The target was an LXG domain-containing protein from Listeriaceae.

Target sequence: MTNAIKESAYAAKAVKTLTGEHQQKEIAIDNHITQALVSQQANGKRKVSKQVAKSYMDNYNNAEVSFRLLREFSGGLLPCILEKVDKHQMSLLHHFSREATEAVESVKQSLDTFASPTAKISTEQRQTVVNVMREMLDASAIINTTLAIMSEGYNIDLKSQVLEREKFWEKSGWI

Starting minibinder sequence: LTIKPDREKEILYIRDNSGKEHPNGGFFDDEDPSPDLTMDDLLQFGKERLSEEDYEEFKRIVLQ

This is the structural model for those sequences.
């Protein structure tokens, strides 16, 4: 019960975002469900099944909605969308720059730890790894938030940009 | 009025007596029933999409 309620809370925000952009009747027809169900999901009273979540992501191609649904189905592994940051694109980009710099600096201060075999690090070095991972998570959360806000604000399809970059990653031999 | 599942699409197709199909985002199968589609959700779908007369027939089929 407890995990399902928490997972529904992430999806409820996703559905609420959809209902702010589309009428609930339209959402119900587009996704082959009832308007009653859409309303219940938006209010956090019903779960969003994997099948319905996929339909939402396929039909609307909205980066914020997709990130929130993926976070629910990963059990919170995907870093959250930052709710209480300044959403102006310049503020987001400055925030990203600061967090990225902090992540890079934490790595540079930790090179001794990362040069060691992973199985041979001390307890203190393990805490250093955790701290670096935390700086990287801070950066990743602002990256995802910034991508979602810029995608909507500039009307740039984020999925299309991902597919284009995958071509580059493949040519670069990274995938 | 007919009801047929499509396992690959995970859609339950309801064909009303006028011949119009109403896709429902759920799939029922003896081996893999949809865990998120309840009987009440199915009845509510019929209520929202079908005429009053077809909905009564739909209820009889679904509840038997």

Every structure and change in binding described here was computed rather than measured.

## Trial 1: Glu10 and Phe27

With the starting design as the reference, histidine in place of Glu10 and glutamine in place of Phe27 raised the binder's predicted affinity. In the second strand, Glu10 had made a backbone hydrogen bond to target Gln51, whereas histidine rested against that residue. Loop residue Phe27 had lacked a steady partner, and glutamine grazed target Gln51. Binder Gln44 also gained contact with target Ala36. Neither edit could be credited separately, and both were carried forward in the new reference, the best design so far.

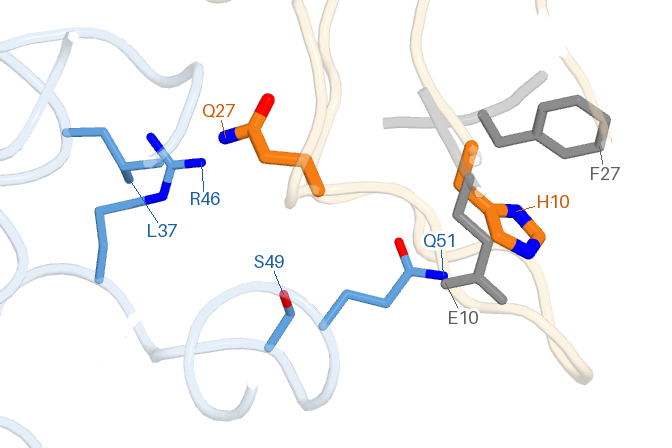
Histidine in place of Glu10 and glutamine in place of Phe27, with old side chains gray, new ones orange, and target Leu37, Arg46, Ser49 and Gln51 blue. Throughout, dashed lines are the polar contacts of just the one model drawn; the discussion ignores those that don't recur across predictions.

## Trial 2: Gln44 and Glu48

Binding was modelled with asparagine in place of Gln44 and aspartate in place of Glu48, and the result was a large loss relative to the reference. From the binder's first helix, Gln44 had lain against target Thr34 and Ala36, while Glu48 had met target Thr34 and Gln35 and hydrogen-bonded to the backbone of Gln35 and Ala36. The variant could not be placed reliably and was discarded. Each edit kept the functional group but removed one methylene, suggesting that reach mattered at one or both positions.

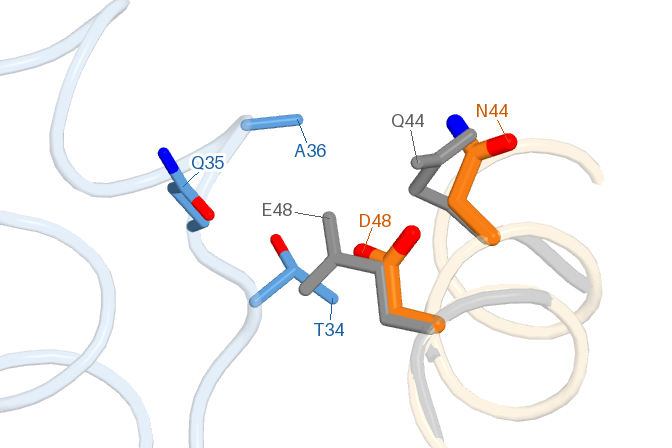
Asparagine in place of Gln44 and aspartate in place of Glu48, overlaid on the earlier pose beside target Thr34, Gln35 and Ala36.

## Trial 3: Asp41 and Arg49

Serine in place of Asp41, together with alanine in place of Arg49, was predicted to be highly detrimental relative to the reference. On the same binder helix, Asp41 had formed a salt bridge with target Arg46. Binder Arg49 had leaned on target Ile29 and hydrogen-bonded to the target backbone at Ala28 and Ile33. Serine lacked the charge for the first role, and alanine the length and hydrogen-bond donors for the second. No dependable binding arrangement emerged, and neither edit was kept.

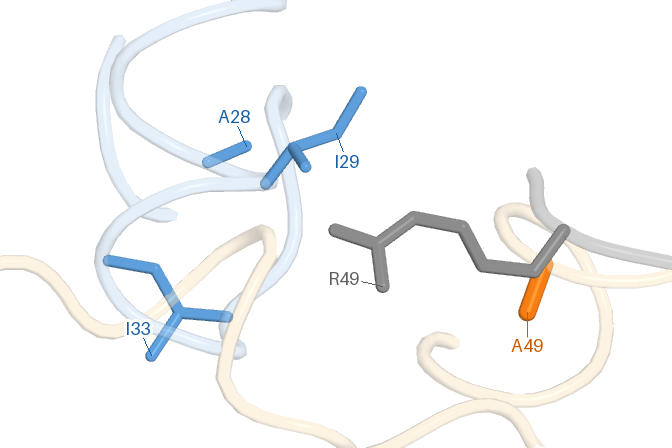
Alanine in place of Arg49, overlaid on the earlier pose beside target Ala28, Ile29 and Ile33.

## Trial 4: Gln27 and Phe45

With threonine in place of Gln27 and tryptophan in place of Phe45, the binder was expected to fall far short of the reference. Its loop glutamine had only brushed target Gln51, but Phe45, in the helix, had sat against target Ile33 and Thr34. The larger indole ring may not have fitted there, or branched threonine may have disturbed the loop. The variant's position on the target was too uncertain to distinguish these possibilities, and both edits were dropped.

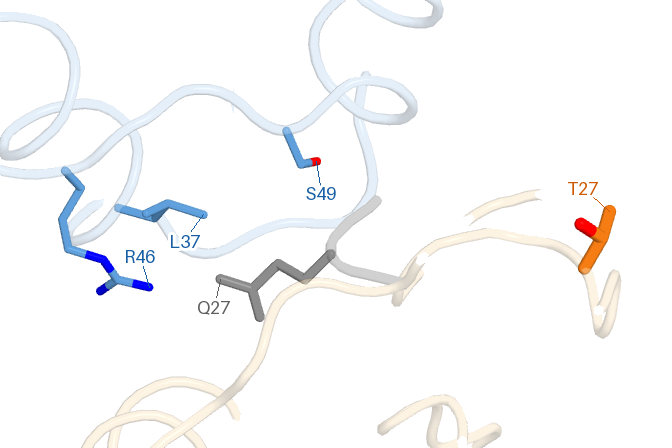
Threonine in place of Gln27, overlaid on the earlier pose beside target Leu37, Arg46 and Ser49.

## Trial 5: Asp41

With the reference as the baseline, serine in place of Asp41, this time alone, lowered predicted affinity. The small neutral side chain could not replace the salt bridge to target Arg46, and the variant, which had no well-defined placement, was set aside. The loss was smaller than when alanine had also replaced binder Arg49, implying that the arginine made a contribution of its own.

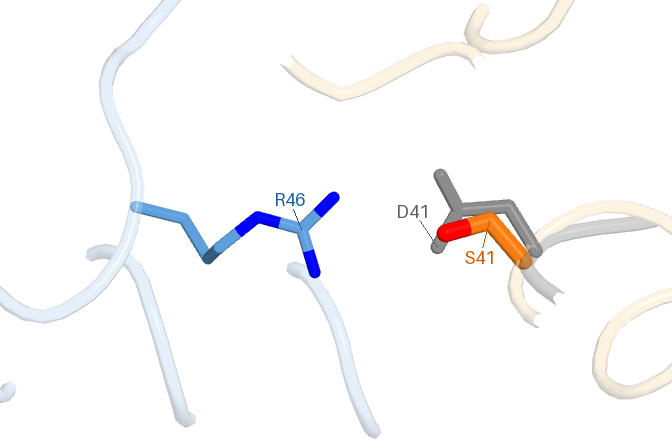
Serine in place of Asp41, shown with target Arg46.

## Trial 6: His10 and Phe28

For the variant with glycine in place of His10 and tyrosine in place of Phe28, computed binding showed a large loss against the reference. Both binder residues had engaged target Gln51, His10 by resting against it and loop residue Phe28 through a backbone hydrogen bond. Glycine may have loosened the strand, or the tyrosine hydroxyl may have been hard to accommodate. Without a trustworthy model of the complex, the cause stayed open. Neither edit was retained.

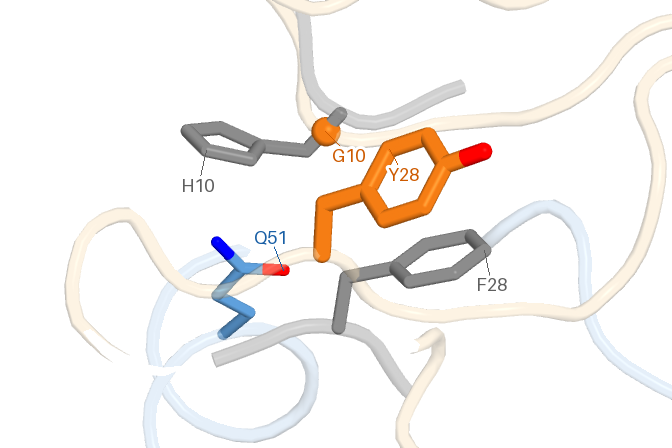
Glycine in place of His10 and tyrosine in place of Phe28, overlaid on the earlier pose beside target Gln51.

## Trial 7: Gln27 and Asp29

Histidine in place of Gln27, with glutamate in place of Asp29, was predicted to be roughly neutral for binding. Both binder loop residues had made only glancing contact with target Gln51, and neither replacement found a lasting partner. Those marginal contacts apparently contributed little, and the reference stayed as it was.

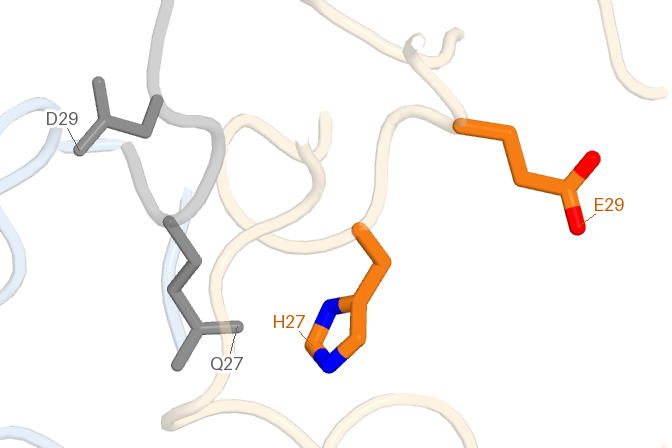
Histidine in place of Gln27 and glutamate in place of Asp29, with the old binder overlaid on the new pose and no target residue near enough to draw.

## Trial 8: Asn24 and Gln64

As long as it carried phenylalanine in place of Asn24 and serine in place of Gln64, the binder was expected to outbind the reference. Position 24, in its third strand, skimmed target His32 both before and after, and terminal position 64 had no steady contact in either form. Binder Asp36 lost a backbone hydrogen bond to target Arg46. The contacts did not explain the gain, although phenylalanine's greater preference for strands may have helped. Both edits entered the reference.

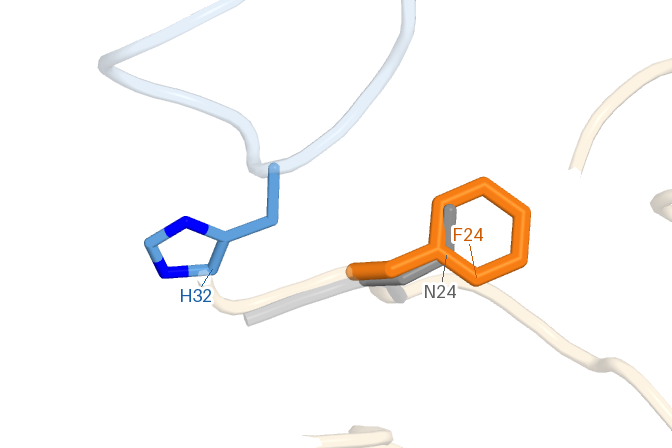
Phenylalanine in place of Asn24, shown with target His32.

## Trial 9: Gly25

Against the reference, leucine in place of Gly25 raised predicted affinity. This third-strand glycine had been joined to target His32 by a hydrogen bond between the two backbones. Leucine preserved the bond and added contacts with target His32, Ile33 and Val52, probably covering a largely nonpolar patch that glycine had left unused. Binder Asp36 also regained its backbone hydrogen bond to target Arg46 and came against target Lys47. The edit was carried forward.

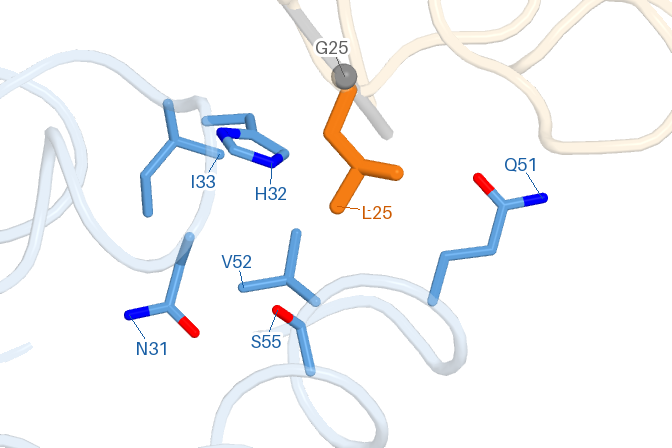
Leucine in place of Gly25, shown with target Asn31, His32, Ile33, Gln51, Val52 and Ser55.

## Trial 10: Asp41

Binding was computed for glutamate in place of Asp41, and the result was a large loss relative to the reference. Glutamate kept the salt bridge to target Arg46 and even added a hydrogen bond to target Thr34, while binder Asp36 lost its backbone bond to target Arg46 and its close fit against Lys47. These changes did not readily explain so large a drop, though the extra methylene may have strained the seating of the helix. Since serine had also fared worse, the position seemed to need both negative charge and short reach. Aspartate stayed.

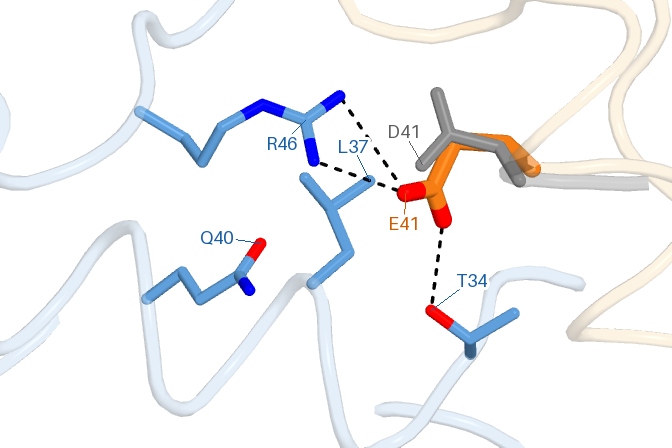
Glutamate in place of Asp41, shown with target Thr34, Leu37, Gln40 and Arg46.

## Trial 11: Leu37

Aspartate in place of the binder's Leu37 was predicted to be about neutral relative to the reference. This helix leucine had lightly touched the target's Leu37 and Arg46. Aspartate kept only the faint contact with the arginine, forming no salt bridge despite its complementary charge. Binder Gln27 gained contact with target Val52, while binder Leu25 drew away from target Ile33. Binder Asp36 lost the same contacts as in the previous trial, making them a doubtful explanation for that drop. The edit was not adopted.

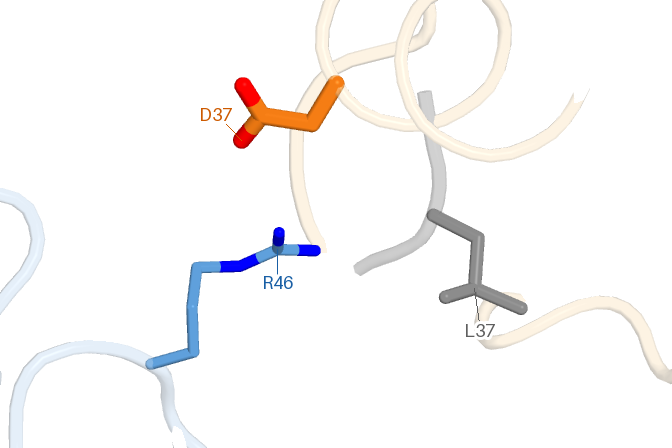
Aspartate in place of binder Leu37 beside target Arg46, with the old binder overlaid on the new pose.

## Trial 12: Asp36

With phenylalanine in place of Asp36, the binder was expected to underperform the reference. The helix aspartate had lain against target Lys47 and Ser49, with a salt bridge to that lysine and a backbone hydrogen bond to target Arg46. Phenylalanine still met the lysine and serine but made neither polar interaction. An aromatic ring was apparently a poor exchange for a carboxylate beside two basic residues, and the edit was dropped.

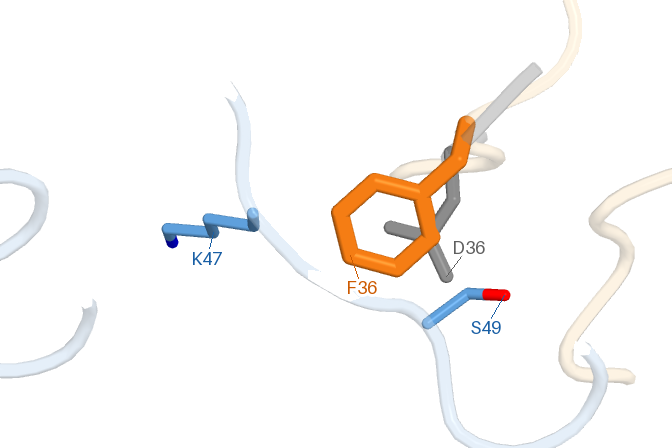
Phenylalanine in place of Asp36, shown with target Lys47 and Ser49.

## Trial 13: Phe45

With the reference as the baseline, isoleucine in place of Phe45 sharply lowered predicted affinity. Both side chains rested on target Ile33 and Thr34, so the contact partners alone did not explain the loss. The flat ring may have covered this target loop more closely, and isoleucine's branching near the backbone may have suited the helix less well. Phenylalanine was retained.

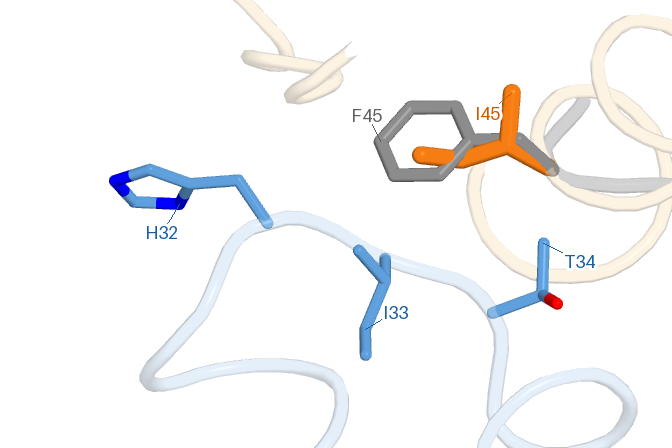
Isoleucine in place of Phe45, shown with target His32, Ile33 and Thr34.

## Trial 14: Asp41 and Glu48

When binding was modelled with asparagine in place of Asp41 and arginine in place of Glu48, the result was a large loss against the reference. Asparagine removed the charge that had paired with target Arg46. Arginine put hydrogen-bond donors where a carboxylate had presumably accepted bonds from the target backbone at Gln35 and Ala36. Either change could have unseated the helix. The variant had no convincing placement and was discarded.

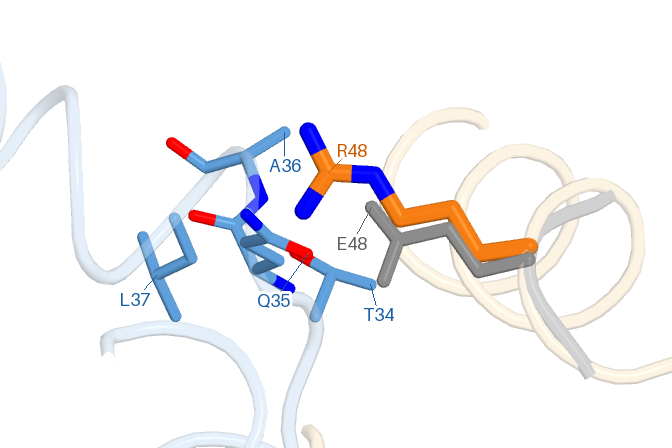
Arginine in place of Glu48, overlaid on the earlier pose beside target Thr34, Gln35, Ala36 and Leu37.

## Trial 15: Asp36 and Glu48

Glutamate in place of Asp36, combined with arginine in place of Glu48, was predicted to be strongly detrimental. The first edit lengthened the acid beside target Lys47 and Ser49, and the second reversed the charge facing target Gln35 and Ala36. Again the binder could not be positioned with confidence. The arginine shared with the previous trial was the natural suspect, although it had not been tested alone. The reference stood.

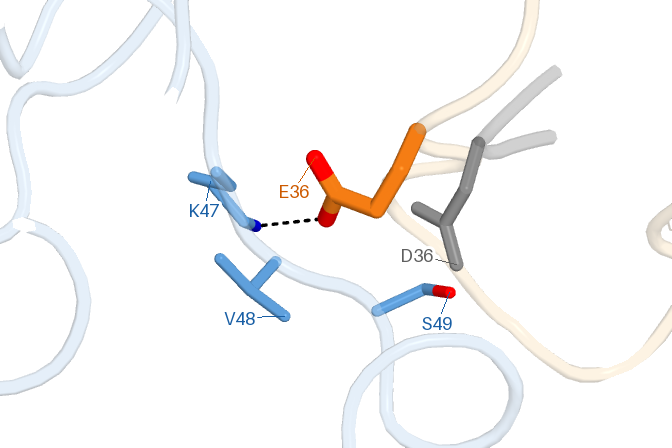
Glutamate in place of Asp36, shown with target Lys47, Val48 and Ser49.

## Trial 16: Gly26 and Thr38

Carrying isoleucine in place of Gly26 and phenylalanine in place of Thr38, the binder was expected to outbind the reference. Neither original residue had steadily contacted the target. The loop isoleucine merely grazed target Gln51, and the helix phenylalanine found no partner.

Nearby, however, binder Gln27 gained a hydrogen bond to target Ser49 and contact with Val52, and binder Phe28 made a backbone hydrogen bond to target Gln51. Binder His10 parted from that glutamine, and binder Asp36 lost its backbone bond to target Arg46 and its fit against Lys47. Replacing a flexible glycine may have settled the loop, but neither edit was isolated. Both were carried forward.

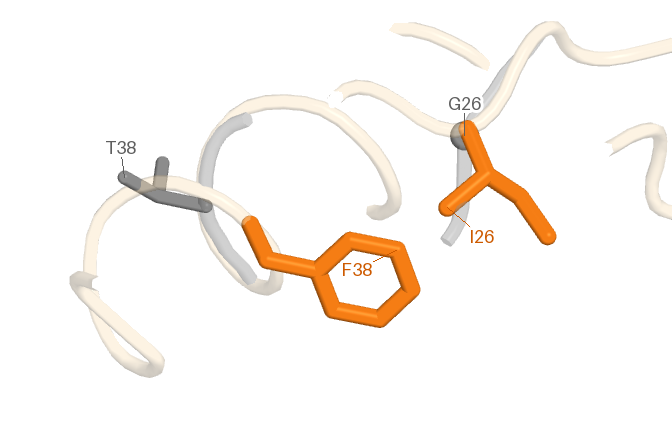
Isoleucine in place of Gly26 and phenylalanine in place of Thr38, with no target residue near enough to draw.

## Trial 17: Asp29 and Glu48

Relative to the reference, lysine in place of Asp29 and tyrosine in place of Glu48 greatly lowered predicted affinity. Binder loop position 29 had no steady partner either way. Tyrosine gave up all of glutamate's contacts with target Thr34, Gln35 and Ala36, including the hydrogen bonds to the backbone. Binder Gln44 also lost target Ala36, and binder Phe45 lost target Ile33. This pointed to position 48 as an anchor for the helix, without excluding an effect of the lysine. Neither edit was kept.

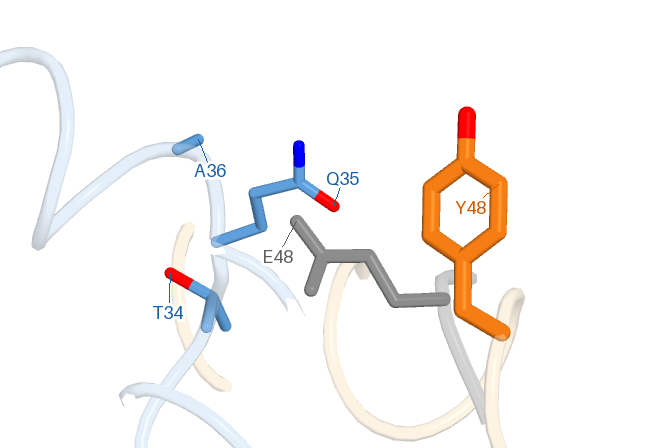
Tyrosine in place of Glu48, shown with target Thr34, Gln35 and Ala36.

## Trial 18: Lys4

Binding was computed for arginine in place of Lys4, and the result was approximate parity with the reference. Neither side chain, in the binder's first strand, made lasting contact with the target, and the positive charge was conserved, which probably explained the lack of effect. The edit was not adopted.

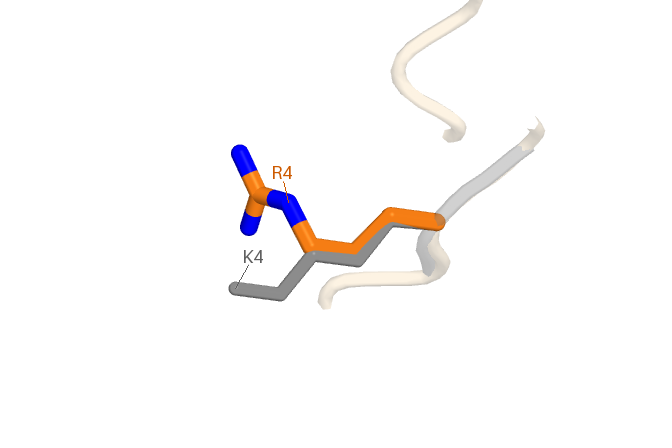
Arginine in place of Lys4, with no target residue near enough to draw.

## What the predictions favored

The best design was that of trial 16, with predicted binding far better than the starting design's and a confidently modelled interface. It differed from the start by His10, Phe24, Leu25, Ile26, Gln27, Phe38 and Ser64.

Final minibinder sequence: LTIKPDREKHILYIRDNSGKEHPFLIQFDDEDPSPDLFMDDLLQFGKERLSEEDYEEFKRIVLS

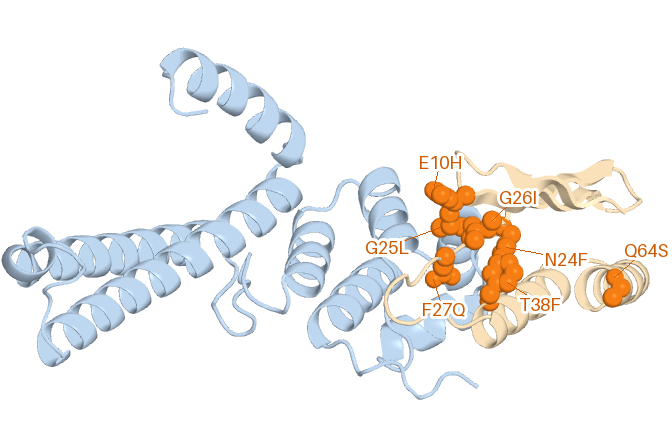
The whole final complex, with the target pale blue, the binder pale orange and the side chains that differ from the start as orange spheres.

The predictions favored a binder helix with closely matched side chains: a short acid at 41 for target Arg46, and phenylalanine at 45 against target Ile33 and Thr34. On the less direct evidence of paired edits, they also favored glutamine at 44 against target Thr34 and Ala36, glutamate at 48 for the target backbone at Gln35 and Ala36, and arginine at 49 for the target backbone at Ala28 and Ile33. At binder position 36, aspartate was preferred to phenylalanine.

In the binder's third strand and adjoining loop, they favored leucine at 25, the only gain traced to a single edit, which combined a backbone bond to target His32 with nonpolar contact to Ile33 and Val52. Binder Pro23 rested on target His32, binder Gln27 hydrogen-bonded to target Ser49, and the backbone of binder Phe28 held target Gln51.

The changes to avoid, by these predictions, were neutralizing or lengthening binder Asp41 and exchanging Phe45 for isoleucine. Every variant that altered Gln44, Glu48 or Arg49, enlarged Phe45, or paired glycine at 10 with tyrosine at 28 also fared far worse. The predicted gains all came with the helix's anchoring residues left intact.